The surface this binder covers is a stretch of loop and strand on an AIG2-like gamma-glutamyl cyclotransferase from Alphaproteobacteria, where small hydrophobic residues lie among lysines and arginines. The binder is a helical minibinder of 90 residues. Every structure and outcome here is a prediction, with no affinity measurement behind it.

Target sequence: MTNRKVQVFFYGSFISLSVLEEAGIKKRAFAPACIHGYEMLMQPVANLHENGDGVVYGILANLTHEELDTLYTTHLSSFTDYEYHPEAMLVTTRGGKIVPALVYVCDNMKPEQAKTEYIEKVLKAAKSYGFPGWYIDHIESHRPLDDPKKRN

Starting binder sequence: SKYIFAKLEPPIVEEIAKLAKEISDTDEAVKVVSDMIKDILDKNGLVSEESLDELLDEIKDNIRSAREQDDDPDLIAEAIISMVQKHVKD

Modelled complex:
Amino acid sequence: MTNRKVQVFFYGSFISLSVLEEAGIKKRAFAPACIHGYEMLMQPVANLHENGDGVVYGILANLTHEELDTLYTTHLSSFTDYEYHPEAMLVTTRGGKIVPALVYVCDNMKPEQAKTEYIEKVLKAAKSYGFPGWYIDHIESHRPLDDPKKRN
Amino acid sequence: SKYIFAKLEPPIVEEIAKLAKEISDTDEAVKVVSDMIKDILDKNGLVSEESLDELLDEIKDNIRSAREQDDDPDLIAEAIISMVQKHVKD
């Protein structure tokens, strides 16, 4: 199993290449992409909710099952105690293709505020990929109320 | 817009994708493909001279890393297209 790779779409903390590197995921092709029909909320960490008008930005990558298991059992615990499960979704690439990918989602997240340090990691990576300004603003809107950067 | 996420005309995207998929493992082949992408960008005036060197270094580095991981050529092409689109003039 260690050599067979599957395509995955990341939309939370794993869009950060430094987070992936810390998890032992060697540098490879990471392709910005988006999914339609969902919105991303960070309450307290990134998750997807159906929304017919929604768009979620993230990255595509090819990982082994071992790498994915390590990410979603070991390294995810640095951010949340919630468990995520893969679902198949169609992803739109910048090249104009629609491709299938695994997308990890949580079925039972209870809403609460995100932590500033989590938001900052996602923001830095999102900006580096050139995601739209409205999406950057959307991520910013999840800052907790006690964050000095939260605008009144 | 038809391409919410894209700034490049479809024929240019297709040409870059074709070149990205022809990459072999050698440093010479990486350079050849990078130079061909450079020619496309120069011919179409898509990227400023000051951004071009940084973009080409990113492309070469991505190609080498992706080949080391034996990534799918289609994914490599998408990564390169995204790097180009990030630097395209508004």
């Amino acid at each position: 199993m260690t050599n067979r790779k599957v395509q995955v779409f990341f939309y939370g903390s794993f869009i950060s290449l430094s987070v992936l590197e810390e998890a032992g995921i060697k540098k490879r092709a990471f392709a910005p992409a988006c999914i339609h029909g969902y919105e991303m909320l960070m309450q307290p960490v990134a998750n997807l909710h159906e929304n017919g008008d929604g768009v979620v930005y993230g990255i595509l990558a090819n990982l082994t099952h071992e790498e994915l298991d390590t990410l979603y059992t070991t390294h995810l615990s640095s951010f949340t105690d919630y468990e995520y499960h893969p679902e198949a979704m169609l992803v739109t690439t910048r090249g104009g293709k629609i491709v299938p990918a695994l997308v990890y989602v949580c079925d039972n997240m209870k809403p609460e505020q995100a932590k500033t340090e989590y938001i900052e990691k996602v923001l830095k990576a999102a900006k580096s990929y050139g995601f739209p300004g409205w999406y950057i603003d959307h991520i910013e809107s999840h800052r907790p109320l006690d964050d000095p950067k939260k605008r009144n | 817009s038809k391409y919410i996420f894209a700034k490049l005309e479809p024929p240019i995207v297709e040409e870059i994708a074709k070149l990205a998929k022809e990459i072999s493992d050698t440093d010479e082949a990486v350079k050849v493909v990078s130079d061909m992408i450079k020619d496309i960008l120069d011919k179409n005036g898509l990227v400023s001279e000051e951004s071009l060197d940084e973009l080409l270094d990113e492309i070469k580095d991505n190609i080498r890393s992706a080949r080391e991981q034996d990534d799918d050529p289609d994914l490599i092409a998408e990564a390169i297209i995204s790097m180009v689109q990030k630097h395209v003039k508004d």

Each mutant is built on the best design so far, called the parent, and is compared with it.

Does D61L+E78I qualify as an improvement in predicted binding? In the parent, Asp61 on helix 3 forms a salt bridge with the target's Lys27. Glu78 on helix 4 rests against the target's Thr93 and hydrogen bonds to it and to the backbone of Gly95.

It does not; predicted binding falls sharply, and the parent stays. The mutant has no reliable placement on the target, so its contacts are unknown. Hydrocarbon side chains cannot replace the polar bonds of these two carboxylates, which is a plausible cause, but the share of each substitution is unresolved.

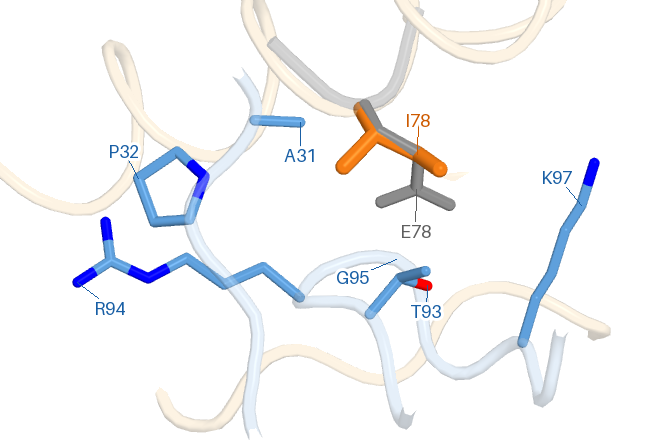
E78I, laid onto the parent's pose near the target's Thr93, Arg94 and Gly95, with the old side chain gray, the new one orange and target residues blue. Throughout, dashed lines are the polar contacts of just the one model drawn; some don't hold up in repeat predictions, and the text doesn't count them.

Is L75A expected to bind more tightly or more loosely than the parent? The binder's Leu75, on helix 4, sits against the target's Ala29, Leu60, Ala61 and Asn62.

Much more loosely, according to the prediction, and it is dropped. No dependable pose emerges. Alanine's single methyl group probably cannot reach across this largely hydrophobic patch, leaving a gap where leucine makes close contact.

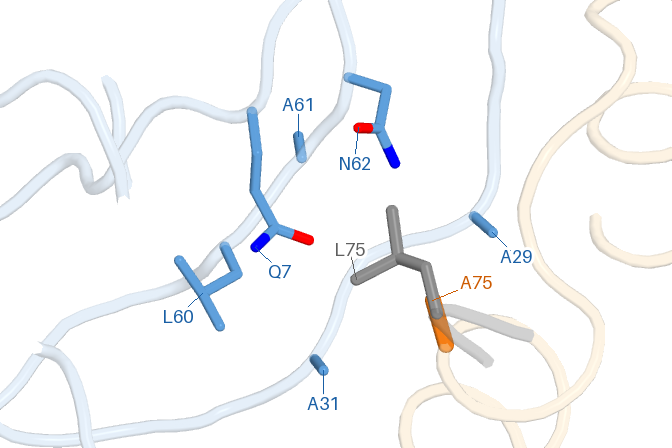
L75A, shown with the target's Ala29, Leu60, Ala61 and Asn62.

Can D71M be regarded as beneficial for engaging the target? The binder's Asp71, in the loop between helices 3 and 4, lies against the target's Ala29 and hydrogen bonds to its backbone.

No, it is predicted to be detrimental, and the parent keeps Asp71. The mutant's position on the target is uncertain. An exposed backbone needs a polar partner, and methionine is a poor substitute for a carboxylate in that role, so the loop may lose an anchor.

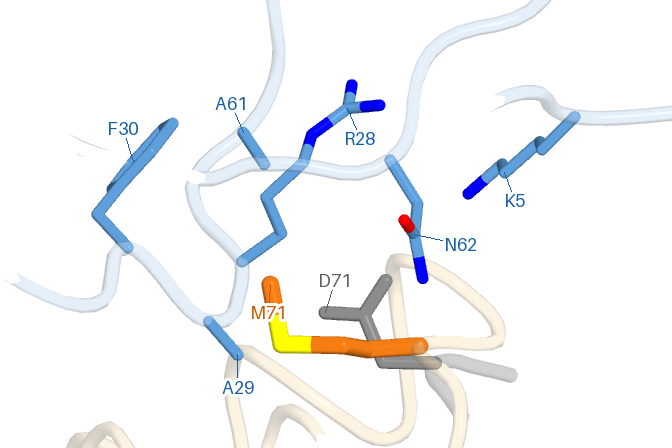
D71M, laid onto the parent's pose beside the target's Arg28, Ala29 and Phe30.

What is the computed consequence of K21L+A79Q? The binder's Lys21, on helix 1, lies near the like charge of the target's Lys97, while Ala79 on helix 4 touches the target's Ala31.

Predicted binding is reduced, and neither substitution is kept. Leu21 has no consistent contact, and Gln79 meets the target's Ala29. The binder's Glu14 gains a salt bridge to the target's Lys97, but Phe5 loses the target's Tyr57 and Arg94, and Leu75 loses the target's Asn62. Glutamine may be too long for this close approach and shift the binder, although the paired change prevents a firm assignment.

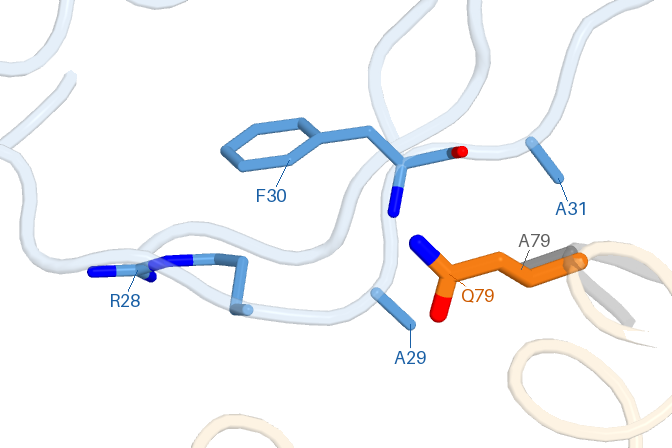
A79Q, shown with the target's Ala29, Phe30 and Ala31.

Is L75Y expected to keep, gain or lose binding? The substitution again replaces the binder's Leu75, which covers the target's Ala29, Leu60, Ala61 and Asn62.

It is predicted to lose a great deal, so leucine stays. The mutant finds no convincing pose. Taken with the alanine result, this suggests a site that selects for shape: a methyl group is too little, and a rigid ring with a hydroxyl is too bulky or too polar.

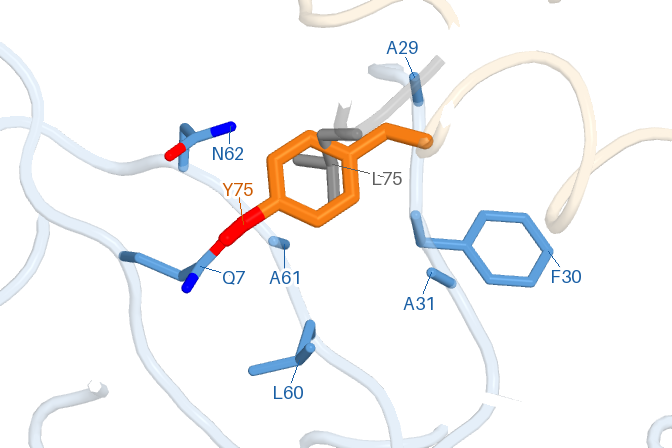
L75Y, shown with the target's Ala29, Ala31, Leu60 and Asn62.

Is F5Y predicted to bind more strongly? The binder's Phe5, on helix 1, contacts the target's Pro32, Ala33, Tyr57, Arg94 and Phe131.

No, it appears comparable in the prediction, and the parent is retained. Tyr5 touches only the target's Arg94. The binder's Lys86 loses its hydrogen bond to the backbone of the target's Ser128, while Lys21 no longer sits near the target's Lys97. Since so much aromatic packing disappears at no evident cost, it may contribute less than its extent suggests.

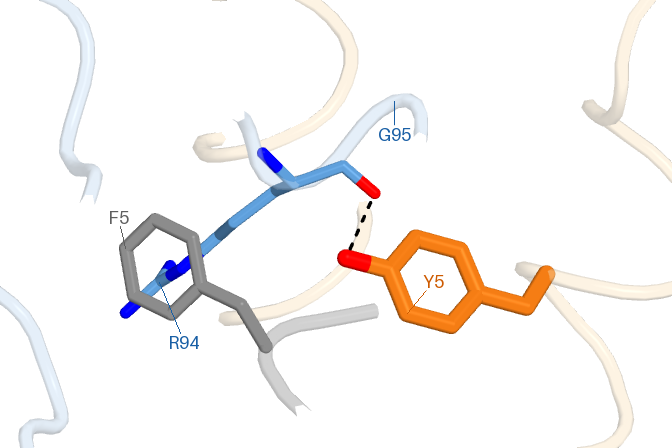
F5Y, with the parent laid onto the mutant's pose, near the target's Arg94 and Gly95.

Does N62I count as a gain in predicted binding? The binder's Asn62, on helix 3, only grazes the target's Arg28, Ala29 and Phe30.

It does; predicted binding rises, and this mutant becomes the parent. Ile62 makes no persistent contact with the target, so the contacts do not explain the gain. Asparagine is poorly suited to the middle of a helix, and replacing it might steady this part of the binder.

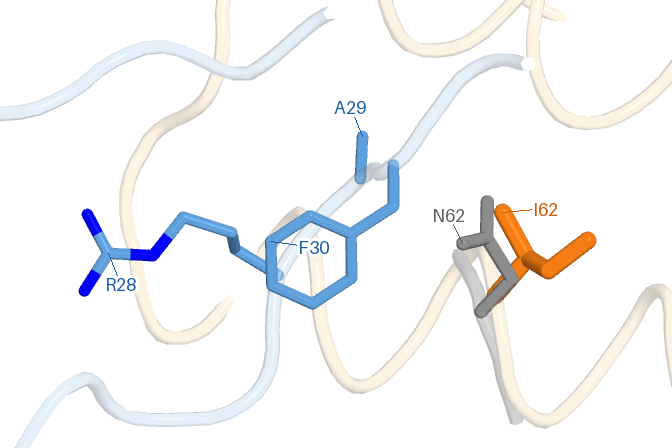
N62I, shown with the target's Arg28, Ala29 and Phe30.

Should F5L bind more tightly or more loosely than this parent? Here the binder's Phe5 lies against the target's Pro32, Ala33, Tyr57 and Arg94.

More tightly, by the prediction, and Leu5 is carried forward. The leucine itself has no regular target contact. Elsewhere on the binder, Pro10 replaces Val13 against the target's Gly95, Glu14 pairs with the target's Lys97 as Lys21 leaves it, and Ser65 reaches the target's Arg28. Removing the ring may let the binder settle more favorably, which fits the lack of benefit from tyrosine.

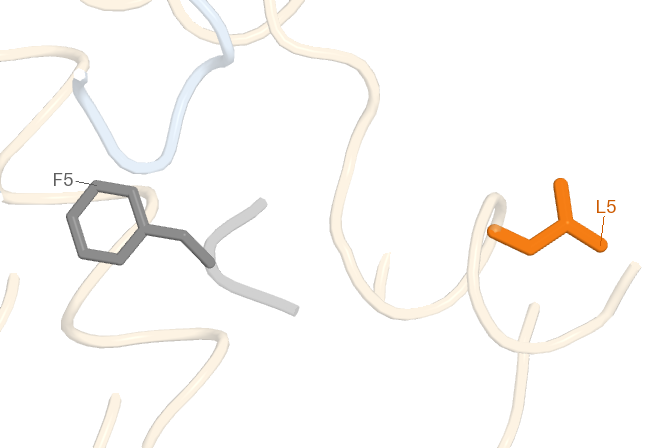
F5L, with the parent laid onto the mutant's pose and no target residue near enough to draw.

Would D61M help the binder engage the target? The binder's Asp61 still forms its salt bridge with the target's Lys27.

No, it is computed to be harmful and is set aside. Met61 finds no lasting partner. The binder also loses the contacts of Pro10 and Glu14, and its Lys21 returns to the vicinity of the target's Lys97. Both mutants with a hydrophobic residue at position 61 fare poorly, suggesting that an acid suits this positively charged loop.

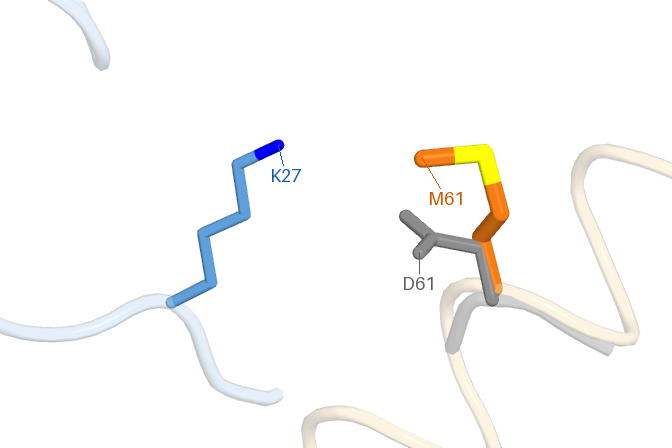
D61M, shown with the target's Lys27.

How does S65L+Q69H affect predicted binding? On helix 3, Ser65 touches the target's Lys27 and Arg28. Gln69 lies along the target's Arg28 and hydrogen bonds to it and to the target's Lys5, with a further bond from its own backbone to that lysine.

Predicted binding is greatly reduced, and the parent stands. Leu65 touches only Lys27. His69 keeps the backbone bond and the packing on Arg28 but loses both side-chain hydrogen bonds. The binder's Asp71 gains a salt bridge to the target's Lys5, while Glu14 and Asp74 lose theirs to the target's Lys97. The missing bonds or leucine's bulk could be responsible; this mutant cannot separate them.

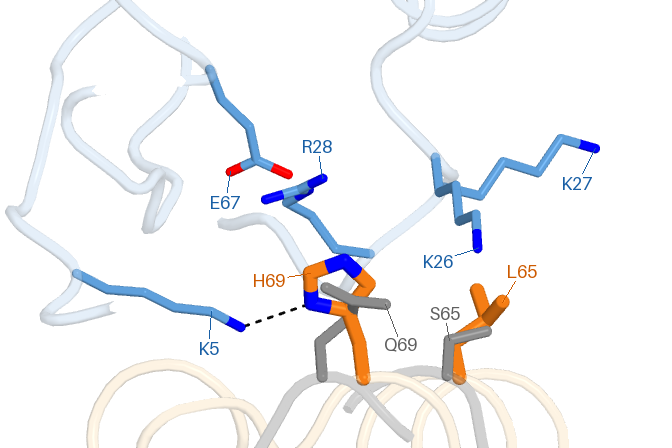
S65L+Q69H, shown with the target's Lys5, Lys27 and Arg28.

Is A79S likely to keep, gain or lose binding? In this parent, Ala79 on helix 4 makes only light contact with the target's Ala29, Phe30 and Ala31.

It is predicted to gain, and it becomes the parent. Ser79 rests on the target's Phe30 and hydrogen bonds to its backbone through both side chain and backbone. The binder's Ile62, Ala66 and Leu75 pick up the target's Lys27, Ala29 and Phe30, respectively, though Pro10 and Glu14 lose their contacts and Ser65 leaves Arg28. Serine seems small enough for the space while supplying a hydroxyl that the exposed backbone can use.

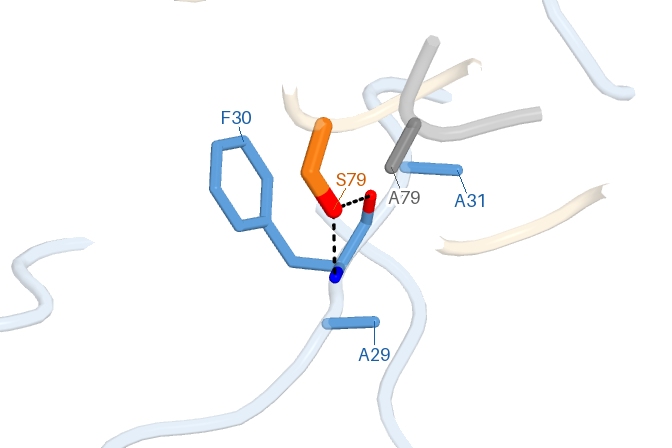
A79S, shown with the target's Ala29, Phe30 and Ala31.

Does the prediction give Q69E a stronger hold on the target? The binder's Gln69 now hydrogen bonds to the target's Lys5 through side chain and backbone, and lies against Arg28.

No, predicted binding is far weaker, and glutamine is retained. Glu69 keeps the backbone bond and forms salt bridges with the target's Lys5 and Arg28, but it also sits near the target's acidic Glu67. In this parent, repulsion and the cost of stripping water from a charge may outweigh the new pairings.

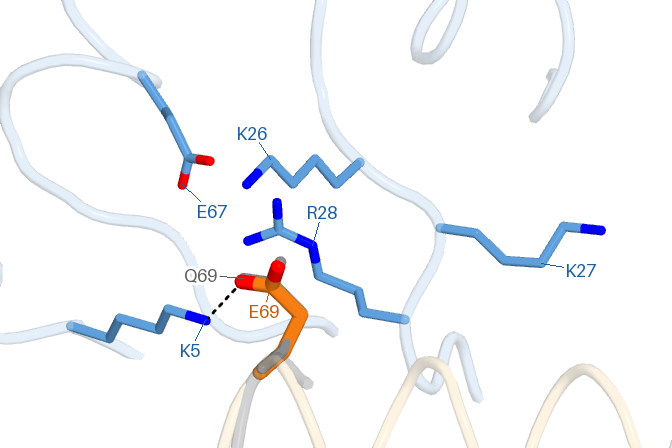
Q69E, shown with the target's Lys5, Arg28 and Glu67.

Does L75M+Q85Y qualify as a predicted improvement? Both positions are on helix 4: Leu75 now contacts the target's Ala29, Phe30 and Ala31, and Gln85 hydrogen bonds to the target's Arg94.

It qualifies; predicted binding goes up, and both substitutions are carried forward. Met75 keeps those three contacts and also reaches the target's Leu60, while Tyr85 packs against Arg94. Methionine is long and flexible, so it may fit where alanine and tyrosine apparently do not, and aromatic rings often lie well against arginine. The credit belongs to the pair, since neither is tested alone.

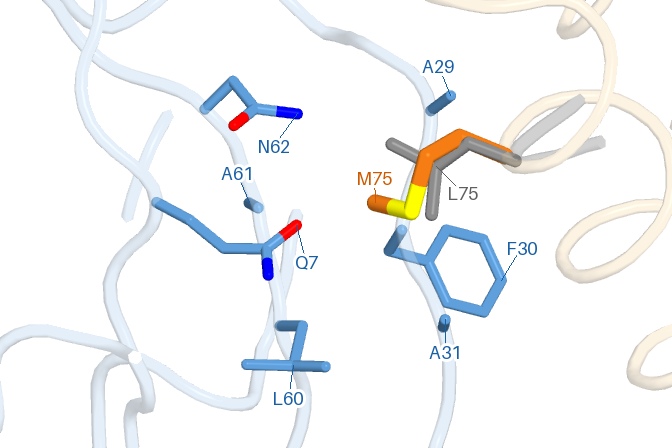
L75M, shown with the target's Ala29, Phe30, Ala31 and Leu60.

Is V13L expected to bind more tightly or more loosely? The binder's Val13, on helix 1, has no consistent target contact in this parent.

Neither; it is predicted to bind about as well, and valine stays. Leu13 likewise makes no steady contact, so the extra carbon probably has nothing on the target to engage.

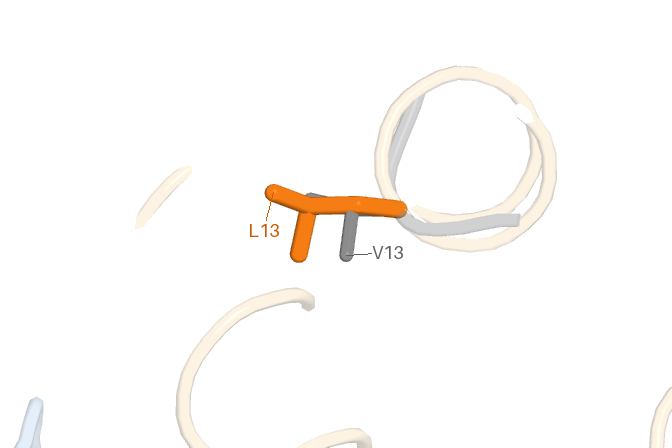
V13L, with no target residue near enough to draw.

Can S65A+Q69E be considered beneficial? The binder's Ser65 touches the target's Lys27, and Gln69 hydrogen bonds to the target's Lys5 and Arg28 while lying along the arginine.

No, its predicted effect is negligible, and the parent is unchanged. Ala65 still touches Lys27. Glu69 again pairs with Lys5 and Arg28 near the target's Glu67, and the binder's Asp61 loses its salt bridge to Lys27. The contacts do not explain why glutamate is tolerated here after its earlier large penalty. Ala65 or the newer Met75 and Tyr85 may compensate, so that penalty seems to depend on context.

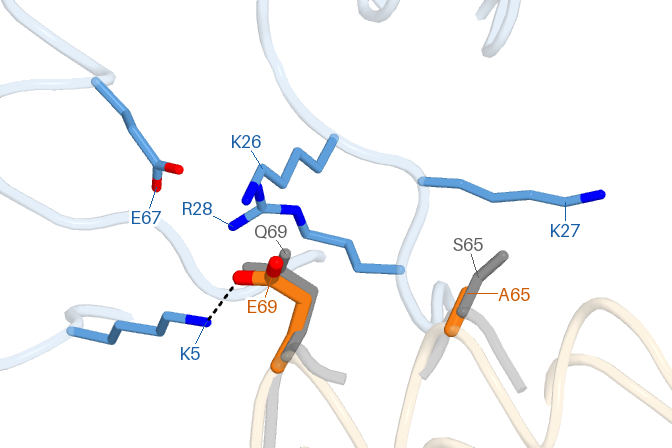
S65A+Q69E, shown with the target's Lys5, Lys27, Arg28 and Glu67.

What does I81D do to predicted binding? The binder's Ile81, on helix 4, just brushes the target's Arg94.

Predicted binding is reduced, and isoleucine stays. Asp81 forms a salt bridge with Arg94, but the binder's Glu9 loses its own bridge to that arginine, and Tyr85 leaves it for the target's Tyr129 and Gly130. The new acid appears to trade two interactions with Arg94 for one, and aspartate may also weaken the helix.

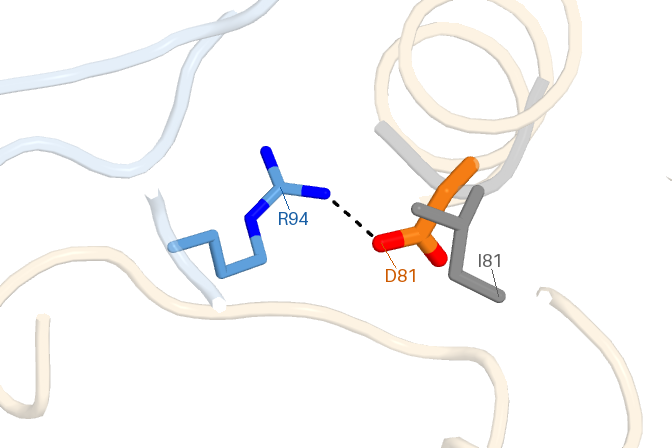
I81D, shown with the target's Arg94.

The best design overall is the starting binder with F5L+N62I+L75M+A79S+Q85Y. It is predicted to bind far better than the start, and its interface is modelled with confidence.

Final binder sequence: SKYILAKLEPPIVEEIAKLAKEISDTDEAVKVVSDMIKDILDKNGLVSEESLDELLDEIKDIIRSAREQDDDPDMIAESIISMVYKHVKD

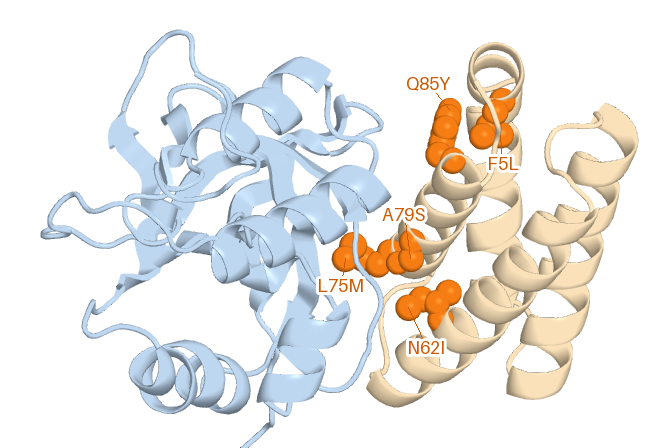
The whole final complex, with the target pale blue, the binder pale orange and side chains that differ from the start as orange spheres.

The predictions favor a binder centered on the target's Ala29, Phe30 and Ala31. Binder position 75 needs a leucine- or methionine-sized hydrophobe, with methionine reaching the target's Leu60; alanine and tyrosine are best avoided. The target's exposed backbone calls for short polar partners, Asp71 for Ala29 and Ser79 for Phe30, with the binder's Ser82 and Met83 also resting on Phe30.

Toward the basic residues, the predictions favor Asp61 and Ile62 beside the target's Lys27, a small residue at 65, and neutral Gln69 between the target's Lys5 and Arg28. The target's Arg94 is served by Glu9 and Tyr85, and binder position 5 does better with leucine than with a ring. They discourage hydrophobes in place of Asp61 or Asp71, and acids added merely to make salt bridges: at positions 69 and 81 the bridges form, yet predicted binding never improves.